Mutations in a minibinder against a Marinimicrobia ferritin-like domain-containing protein

Target sequence: MSNTNAPTVYTAADATGDYRDMLLRLMTRQLYAETATAEVFGRSIGVAPTWREKHLAAEFALEEAQHSQILCNLLTDLGEDPENLIANRPPAASFWSVDLDN

Starting binder sequence (92 residues): SPNFDYDNLDFDDPDVQEVIEAMIDEEGDGDEEKKEELRSLVKKLAELYKKKGPELAKPLKAMAEVDDDPKAVLYNFFKIMVKLMMIKGLAQ

Folding the sequences together gives this model.
Amino acid sequence: MSNTNAPTVYTAADATGDYRDMLLRLMTRQLYAETATAEVFGRSIGVAPTWREKHLAAEFALEEAQHSQILCNLLTDLGEDPENLIANRPPAASFWSVDLDN
Amino acid sequence: SPNFDYDNLDFDDPDVQEVIEAMIDEEGDGDEEKKEELRSLVKKLAELYKKKGPELAKPLKAMAEVDDDPKAVLYNFFKIMVKLMMIKGLAQ
Repeated sequence: MSNTNAPTVYTAADATGDYRDMLLRLMTRQLYAETATAEVFGRSIGVAPTWREKHLAAEFALEEAQHSQILCNLLTDLGEDPENLIANRPPAASFWSVDLDN
Repeated sequence: SPNFDYDNLDFDDPDVQEVIEAMIDEEGDGDEEKKEELRSLVKKLAELYKKKGPELAKPLKAMAEVDDDPKAVLYNFFKIMVKLMMIKGLAQ
């Protein structure tokens, strides 16, 4: 007598391990991108041609930093350490710093 | 999933256009005047890419080393480039 009767219903929240690891990996990559971008816009202030463009660069840097902070808060709630993640950001994620001469 | 030729990025490719429109929609944030400025900057970027494609491809390739989602890489590239063009006064 086989009784596999009620199939277990799984929701997206029940797709654990692999889904959670994928989500954390994607959020971490986004954190890398947004923190590096904030740094690029911050460094751009000095080379912007007028005060108007310097102000715009500062505004863009702040916007990226605010998005980064939202991700930091979410990653902290999920048990990660965003300061450590940023400190170990791969050099390729910081590549923009060497291309500012264009 | 699409494979982009970063050295010779085809701005008329439907997959590239999908990414451009997603970036314009997100960064425009419901402001049609801002969206139109972004469209103009993307057109200027496409022209710059014809002249300097391999040079502009360098940051794209570097971003692709740490992110295996080609649409995400391209999205971030377009966002950063149009904003750098604004900072350099190329929005006119």

The site on the target, a ferritin-like domain-containing protein from a Marinimicrobia bacterium, comprised a helical face bearing V40, F41, S44 and F60 and a loop running from F95 to N102. Initially, binder helix 3 lay against the helical face, and helices 2 and 3 both met target W96. All structures and effects on binding were computed from predictions of the interface, not measured. Each mutant was made from and compared with the template, the best design up to that point.

As a result of K to Q at position 58, predicted affinity held. Neither side chain at this helix 2 position made steady contact with the target, and the mutation was not kept.

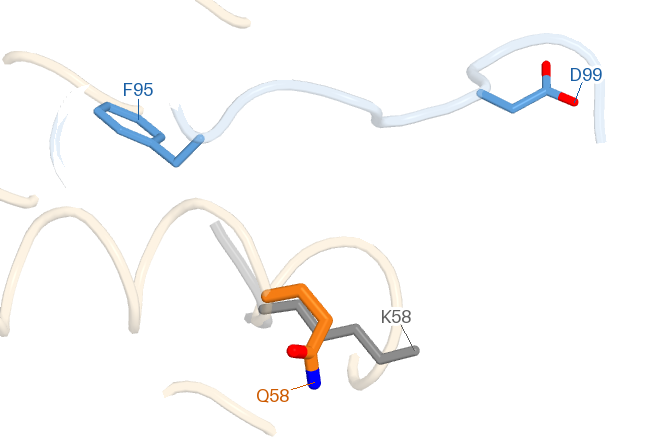
K to Q at position 58 near target F95 and D99, with the old side chain gray, the new one orange and target residues blue. Dashes in these pictures mark polar contacts in a single prediction; the description keeps to bonds found in a majority of the models.

The modelled interaction between the target and the mutant with L to E at position 84 benefited. On helix 3, glutamate preserved leucine's packing against target V40 and F41 and added a hydrogen bond to S44, probably because its methylene groups could cover the nonpolar patch while its carboxylate reached the hydroxyl. This mutant became the template.

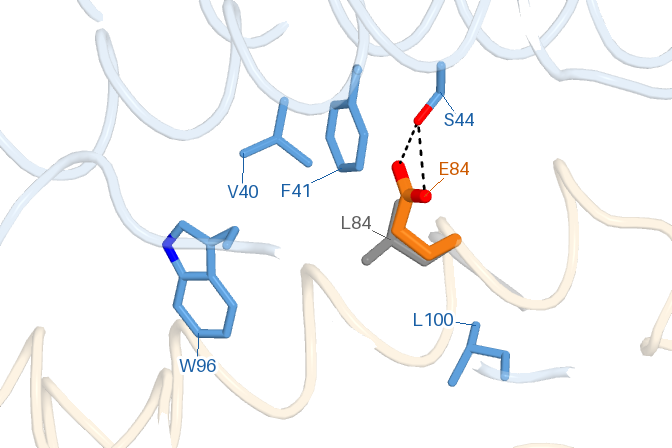
L to E at position 84, with target V40, F41 and S44.

For predicted binding, K to R at position 52 with A to G at position 72 was neutral. On helix 2, lysine had hydrogen-bonded to the backbone of target D99 and D101, and arginine retained the D99 bond. Position 72, on helix 3, had no steady contact either way. The template was unchanged.

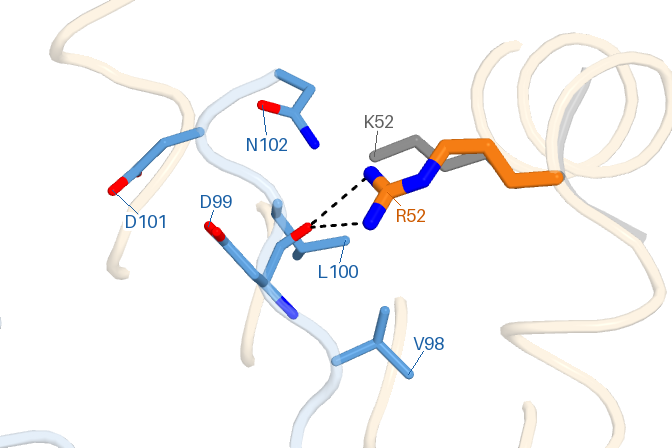
K to R at position 52, with target D99 and D101.

Changing E to D at position 84 made the binder's predicted hold much looser. Aspartate met target L100 but gave up V40, F41 and the S44 hydrogen bond. The charge was the same, suggesting that the shorter side chain lacked the necessary reach.

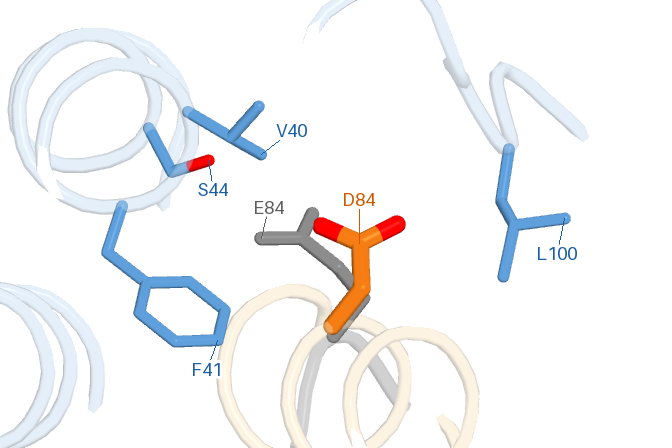
E to D at position 84, with target V40, F41, S44 and L100.

After K to M at position 83, computed affinity fell sharply. This helix 3 lysine had lain against target F41 and F60 and formed a salt bridge with E63. Methionine, similar in length but uncharged, cannot form that bridge, which may explain why the mutant could not be placed reliably.

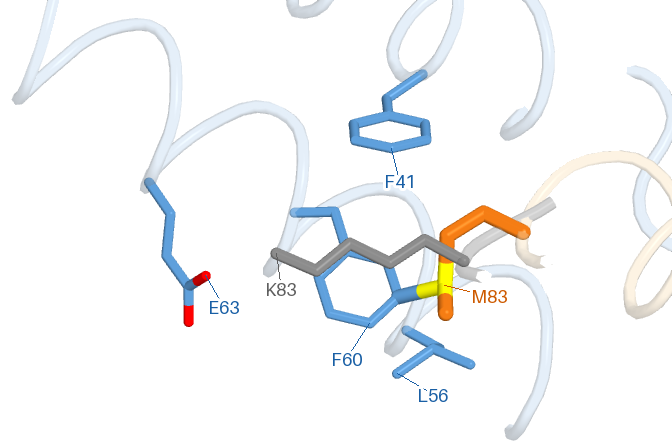
K to M at position 83, with target F41, F60 and E63.

With N to G at position 76 and E to S at position 84, the predicted interaction suffered greatly. Glycine removed a marginal helix 3 contact with target A33, while serine only grazed target F41 and made no bond to S44. Either the lost contacts or glycine's tendency to destabilize helices could have contributed.

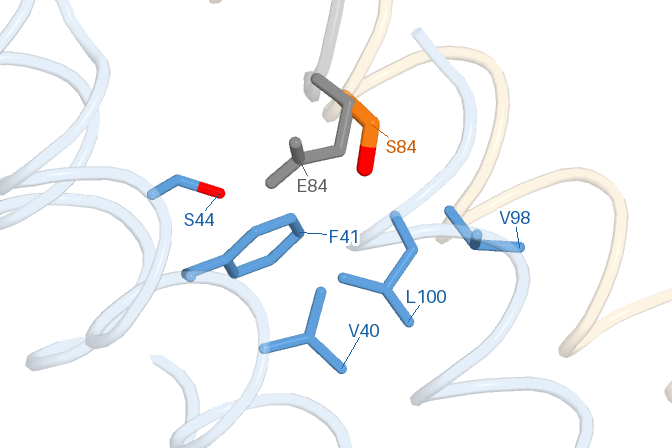
E to S at position 84, with target V40, F41 and S44.

As far as modelled binding went, V to K at position 66 with E to L at position 84 was detrimental. Lysine lost valine's helix 2 packing against target P90 and A93. The restored leucine contacted target V40, F41 and L100 but could not bond to S44, so the reversion alone might account for the decline.

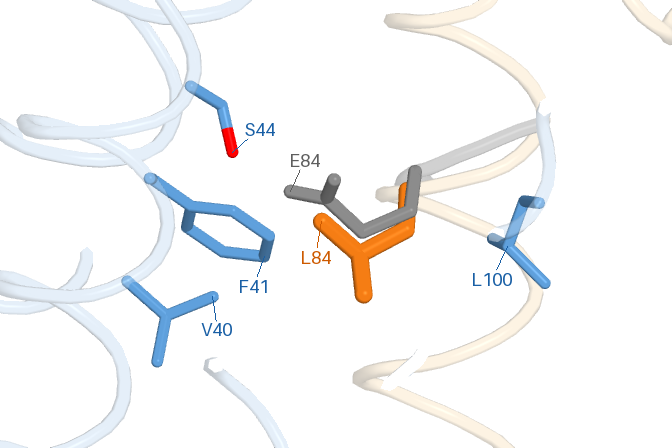
E to L at position 84, with target V40, F41, S44 and L100.

Changing M to R at position 63 left the computed hold neither tighter nor looser. Arginine, on helix 2, stayed against target W96 and added a hydrogen bond to the backbone of R29. The extra contact brought no evident advantage, and the mutation was not kept.

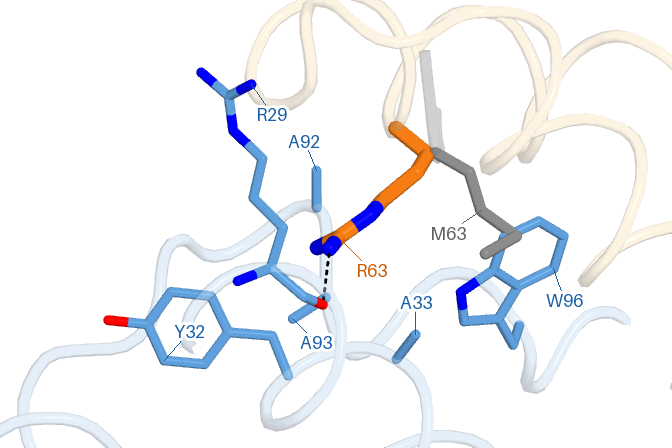
M to R at position 63, with target R29 and W96.

As a result of K to F at position 83 and I to F at position 87, predicted affinity decreased greatly. Binder I87, on helix 3, had nestled among target F41, S44, A57 and F60. The mutant had no dependable binding geometry, perhaps because the rings crowded this surface or because the bridge to target E63 was impossible.

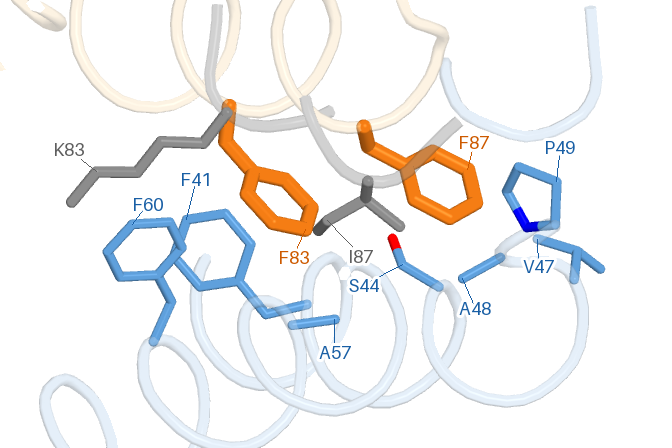
K to F at position 83 and I to F at position 87, with target F41, S44, A57 and F60.

The modelled interaction of the target with the K to N mutant at position 83 suffered severely. Its placement was uncertain, but short, neutral asparagine would be expected to supply neither lysine's packing on the target's aromatic rings nor its salt bridge.

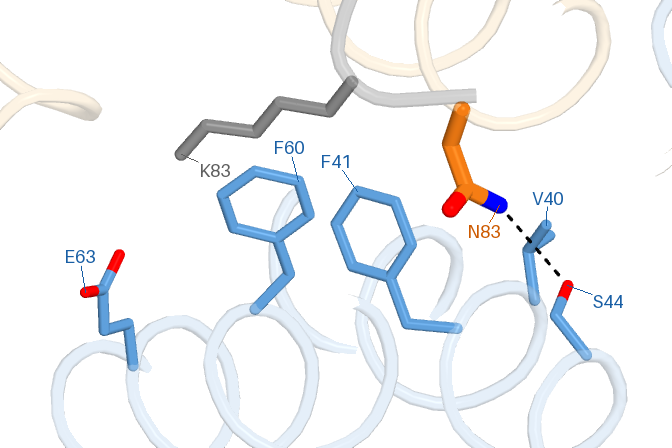
K to N at position 83, with target F41, F60 and E63.

For predicted binding, M to V at position 86 was detrimental. Methionine had extended from helix 3 to target F60, whereas valine merely brushed target E53 and L56, apparently too short to reach the ring.

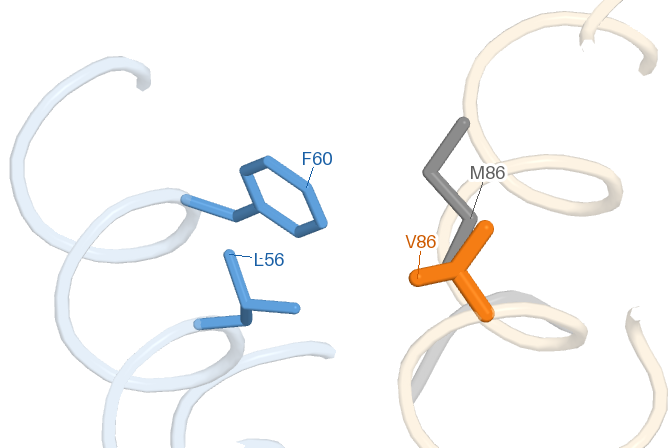
M to V at position 86, with target L56 and F60.

Changing D to Q at position 67 and I to N at position 87 greatly loosened the predicted hold. Binder D67, in a loop, had rested against target R29. No reliable complex emerged; a polar amide in the largely nonpolar site of binder I87 was a plausible cause, although the mutations were not separated.

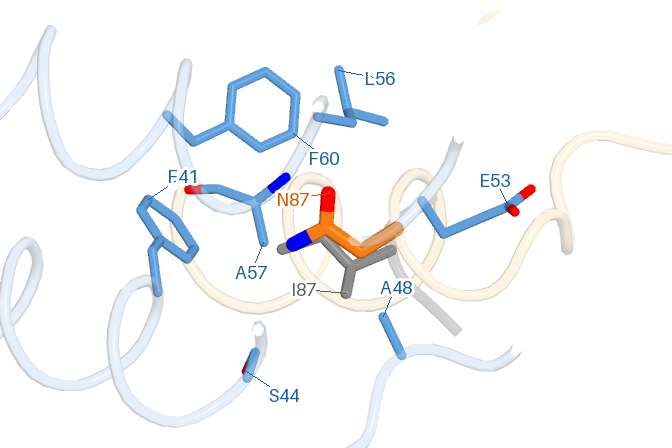
I to N at position 87, overlaid on the template's pose, with target F41, S44, A57 and F60.

Following K to V at position 88, computed affinity decreased. This helix 3 position traded faint contacts with target P49, V98 and L100 for equally faint ones with V47 and P49, which explained little. The loss of packing between binder M81 and target L100 may have mattered.

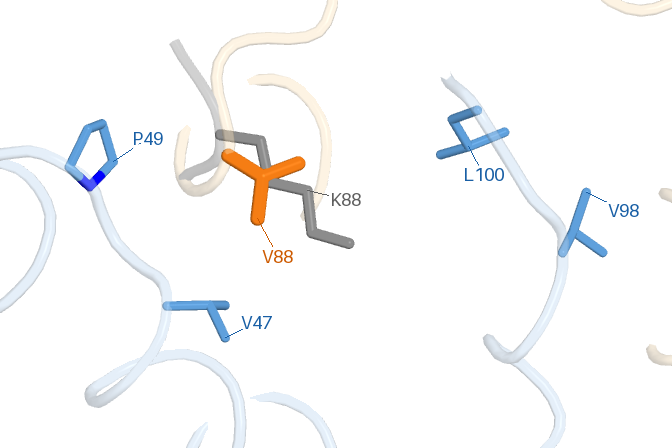
K to V at position 88, with target V47, P49, V98 and L100.

With E to A at position 84 and G to E at position 89, the modelled interaction suffered greatly. Alanine only skimmed target F41, and loop position 89 lost its slight contact with target E53. The binder shifted, losing its K52 hydrogen bonds and the packing of M86 against target F60. Neither mutation could be blamed alone.

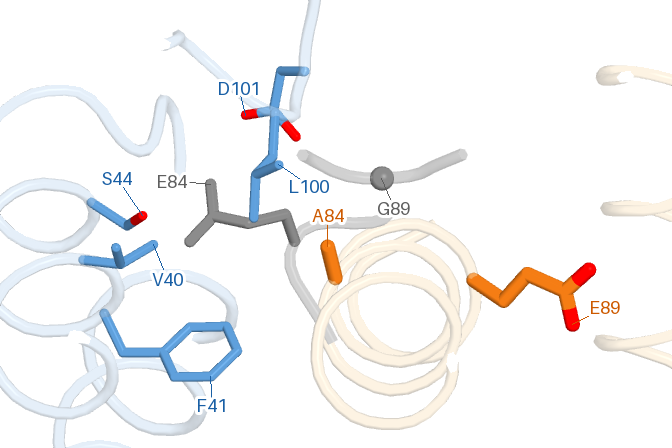
E to A at position 84 and G to E at position 89, with target V40, F41 and S44.

In terms of predicted binding, K to Y at position 83 was strongly detrimental. The binder could not be positioned with confidence. Despite the nearby target F41 and F60, an aromatic ring seemed no substitute for a flexible chain ending in a positive charge.

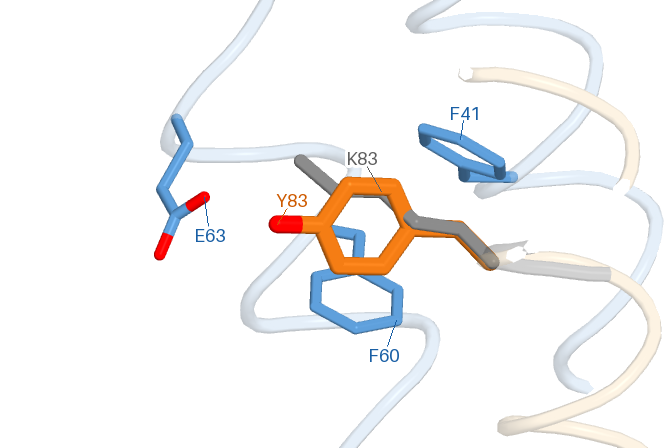
K to Y at position 83, overlaid on the template's pose, with target F41, F60 and E63.

Changing I to Y at position 80 and K to M at position 83 made the computed hold far looser. Binder I80, on helix 3, had contacted target T37 and W96, and the mutant's contacts could not be trusted. Because methionine at position 83 had been very damaging alone, the tyrosine's effect remained unknown.

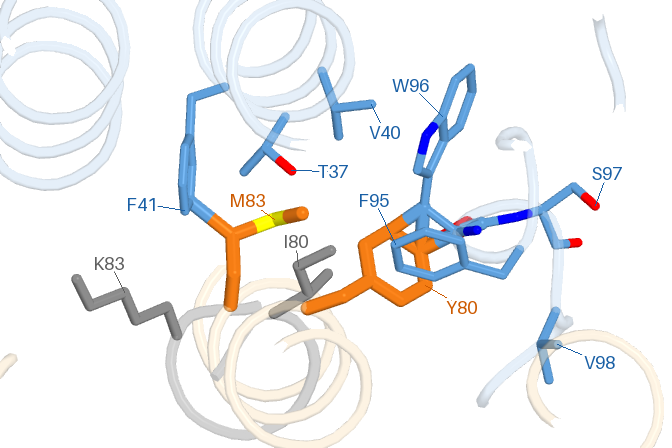
I to Y at position 80 and K to M at position 83, with target T37, F41 and W96.

After P to K at position 59 and A to S at position 62, both on helix 2, predicted affinity held. Lysine kept proline's packing against target W96 and V98 and bonded to the S97 backbone, while serine only grazed target A92. Lost contacts of binder K52 with target D101 and binder V66 with target P90 may have offset the gain. Neither mutation was kept.

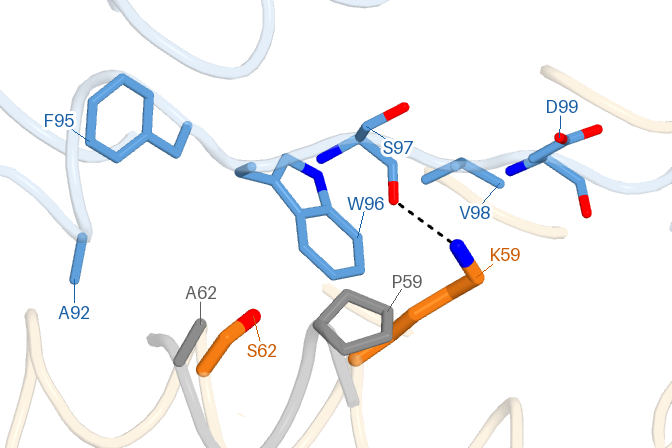
P to K at position 59 and A to S at position 62, with target A92, W96, S97 and V98.

With P to Q at position 59 and D to N at position 67, the predicted interaction benefited greatly. Glutamine, whose amide can both donate and accept hydrogen bonds, bonded to the backbone of target F95 and S97 and lay against F95, W96 and V98. Asparagine retained only slight contact with target R29. Elsewhere, binder E55 gained a bond to the target D99 backbone and binder K88 a salt bridge with target D101, although binder K52 lost its D101 bond. The contacts pointed to glutamine, but its effect was not isolated. This mutant became the template.

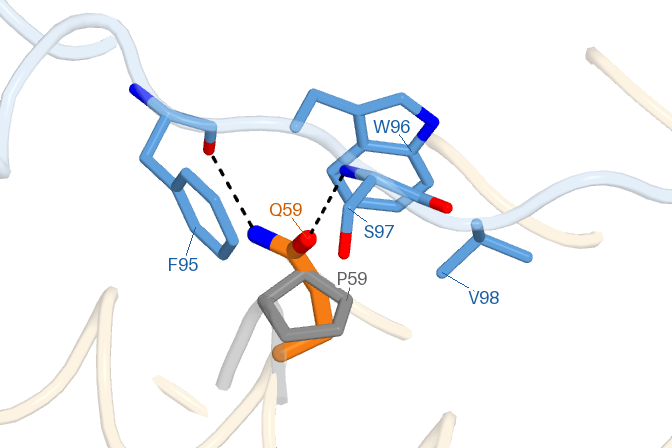
P to Q at position 59, with target F95, W96, S97 and V98.

As far as computed binding went, K to E at position 52 was strongly detrimental. Lysine's bonds to the backbone of target D99 and N102 vanished, as did those from binder E55 to target D99 and binder Q59 to target F95. A carboxylate cannot donate hydrogen bonds to backbone carbonyls and was probably repelled by this acidic loop.

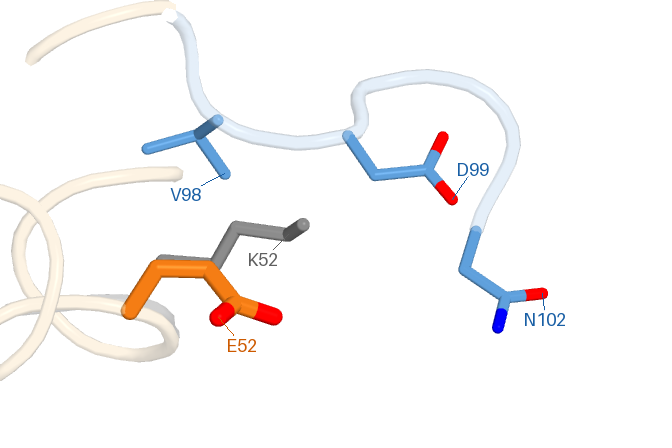
K to E at position 52, with target V98, D99 and N102.

The best design carried P to Q at position 59, D to N at position 67 and L to E at position 84. Its interface was modelled with confidence, and it was predicted to bind far better than the starting binder.

Final binder sequence: SPNFDYDNLDFDDPDVQEVIEAMIDEEGDGDEEKKEELRSLVKKLAELYKKKGPELAKQLKAMAEVNDDPKAVLYNFFKIMVKEMMIKGLAQ

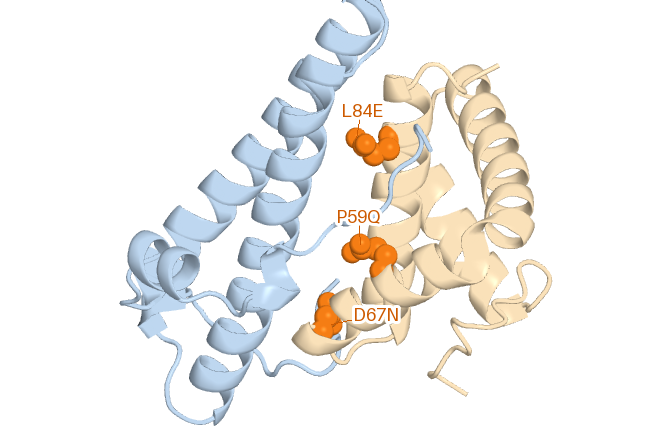
The final complex, with the target pale blue, the binder pale orange and side chains that differ from the start as orange spheres.

Against the target's helical face, the predictions favored side chains that combined nonpolar packing with a well-placed charged tip: binder K83 crossing target F41 and F60 to E63, and binder E84 crossing target V40 and F41 to S44. Beside them, they favored a long hydrophobic residue at position 86 and, on evidence from double mutants only, isoleucine at position 87. Binder F77, I80 and M81 supplied hydrophobic packing around target W96, although none was varied alone.

Along the target's loop, the predictions favored hydrogen bonds to the backbone, from lysine or arginine at binder position 52 and probably glutamine at position 59, together with lysine at position 88 near target D101. They argued against replacing binder K83, shortening the side chains at positions 84, 86 or 88, or placing a negative charge at position 52.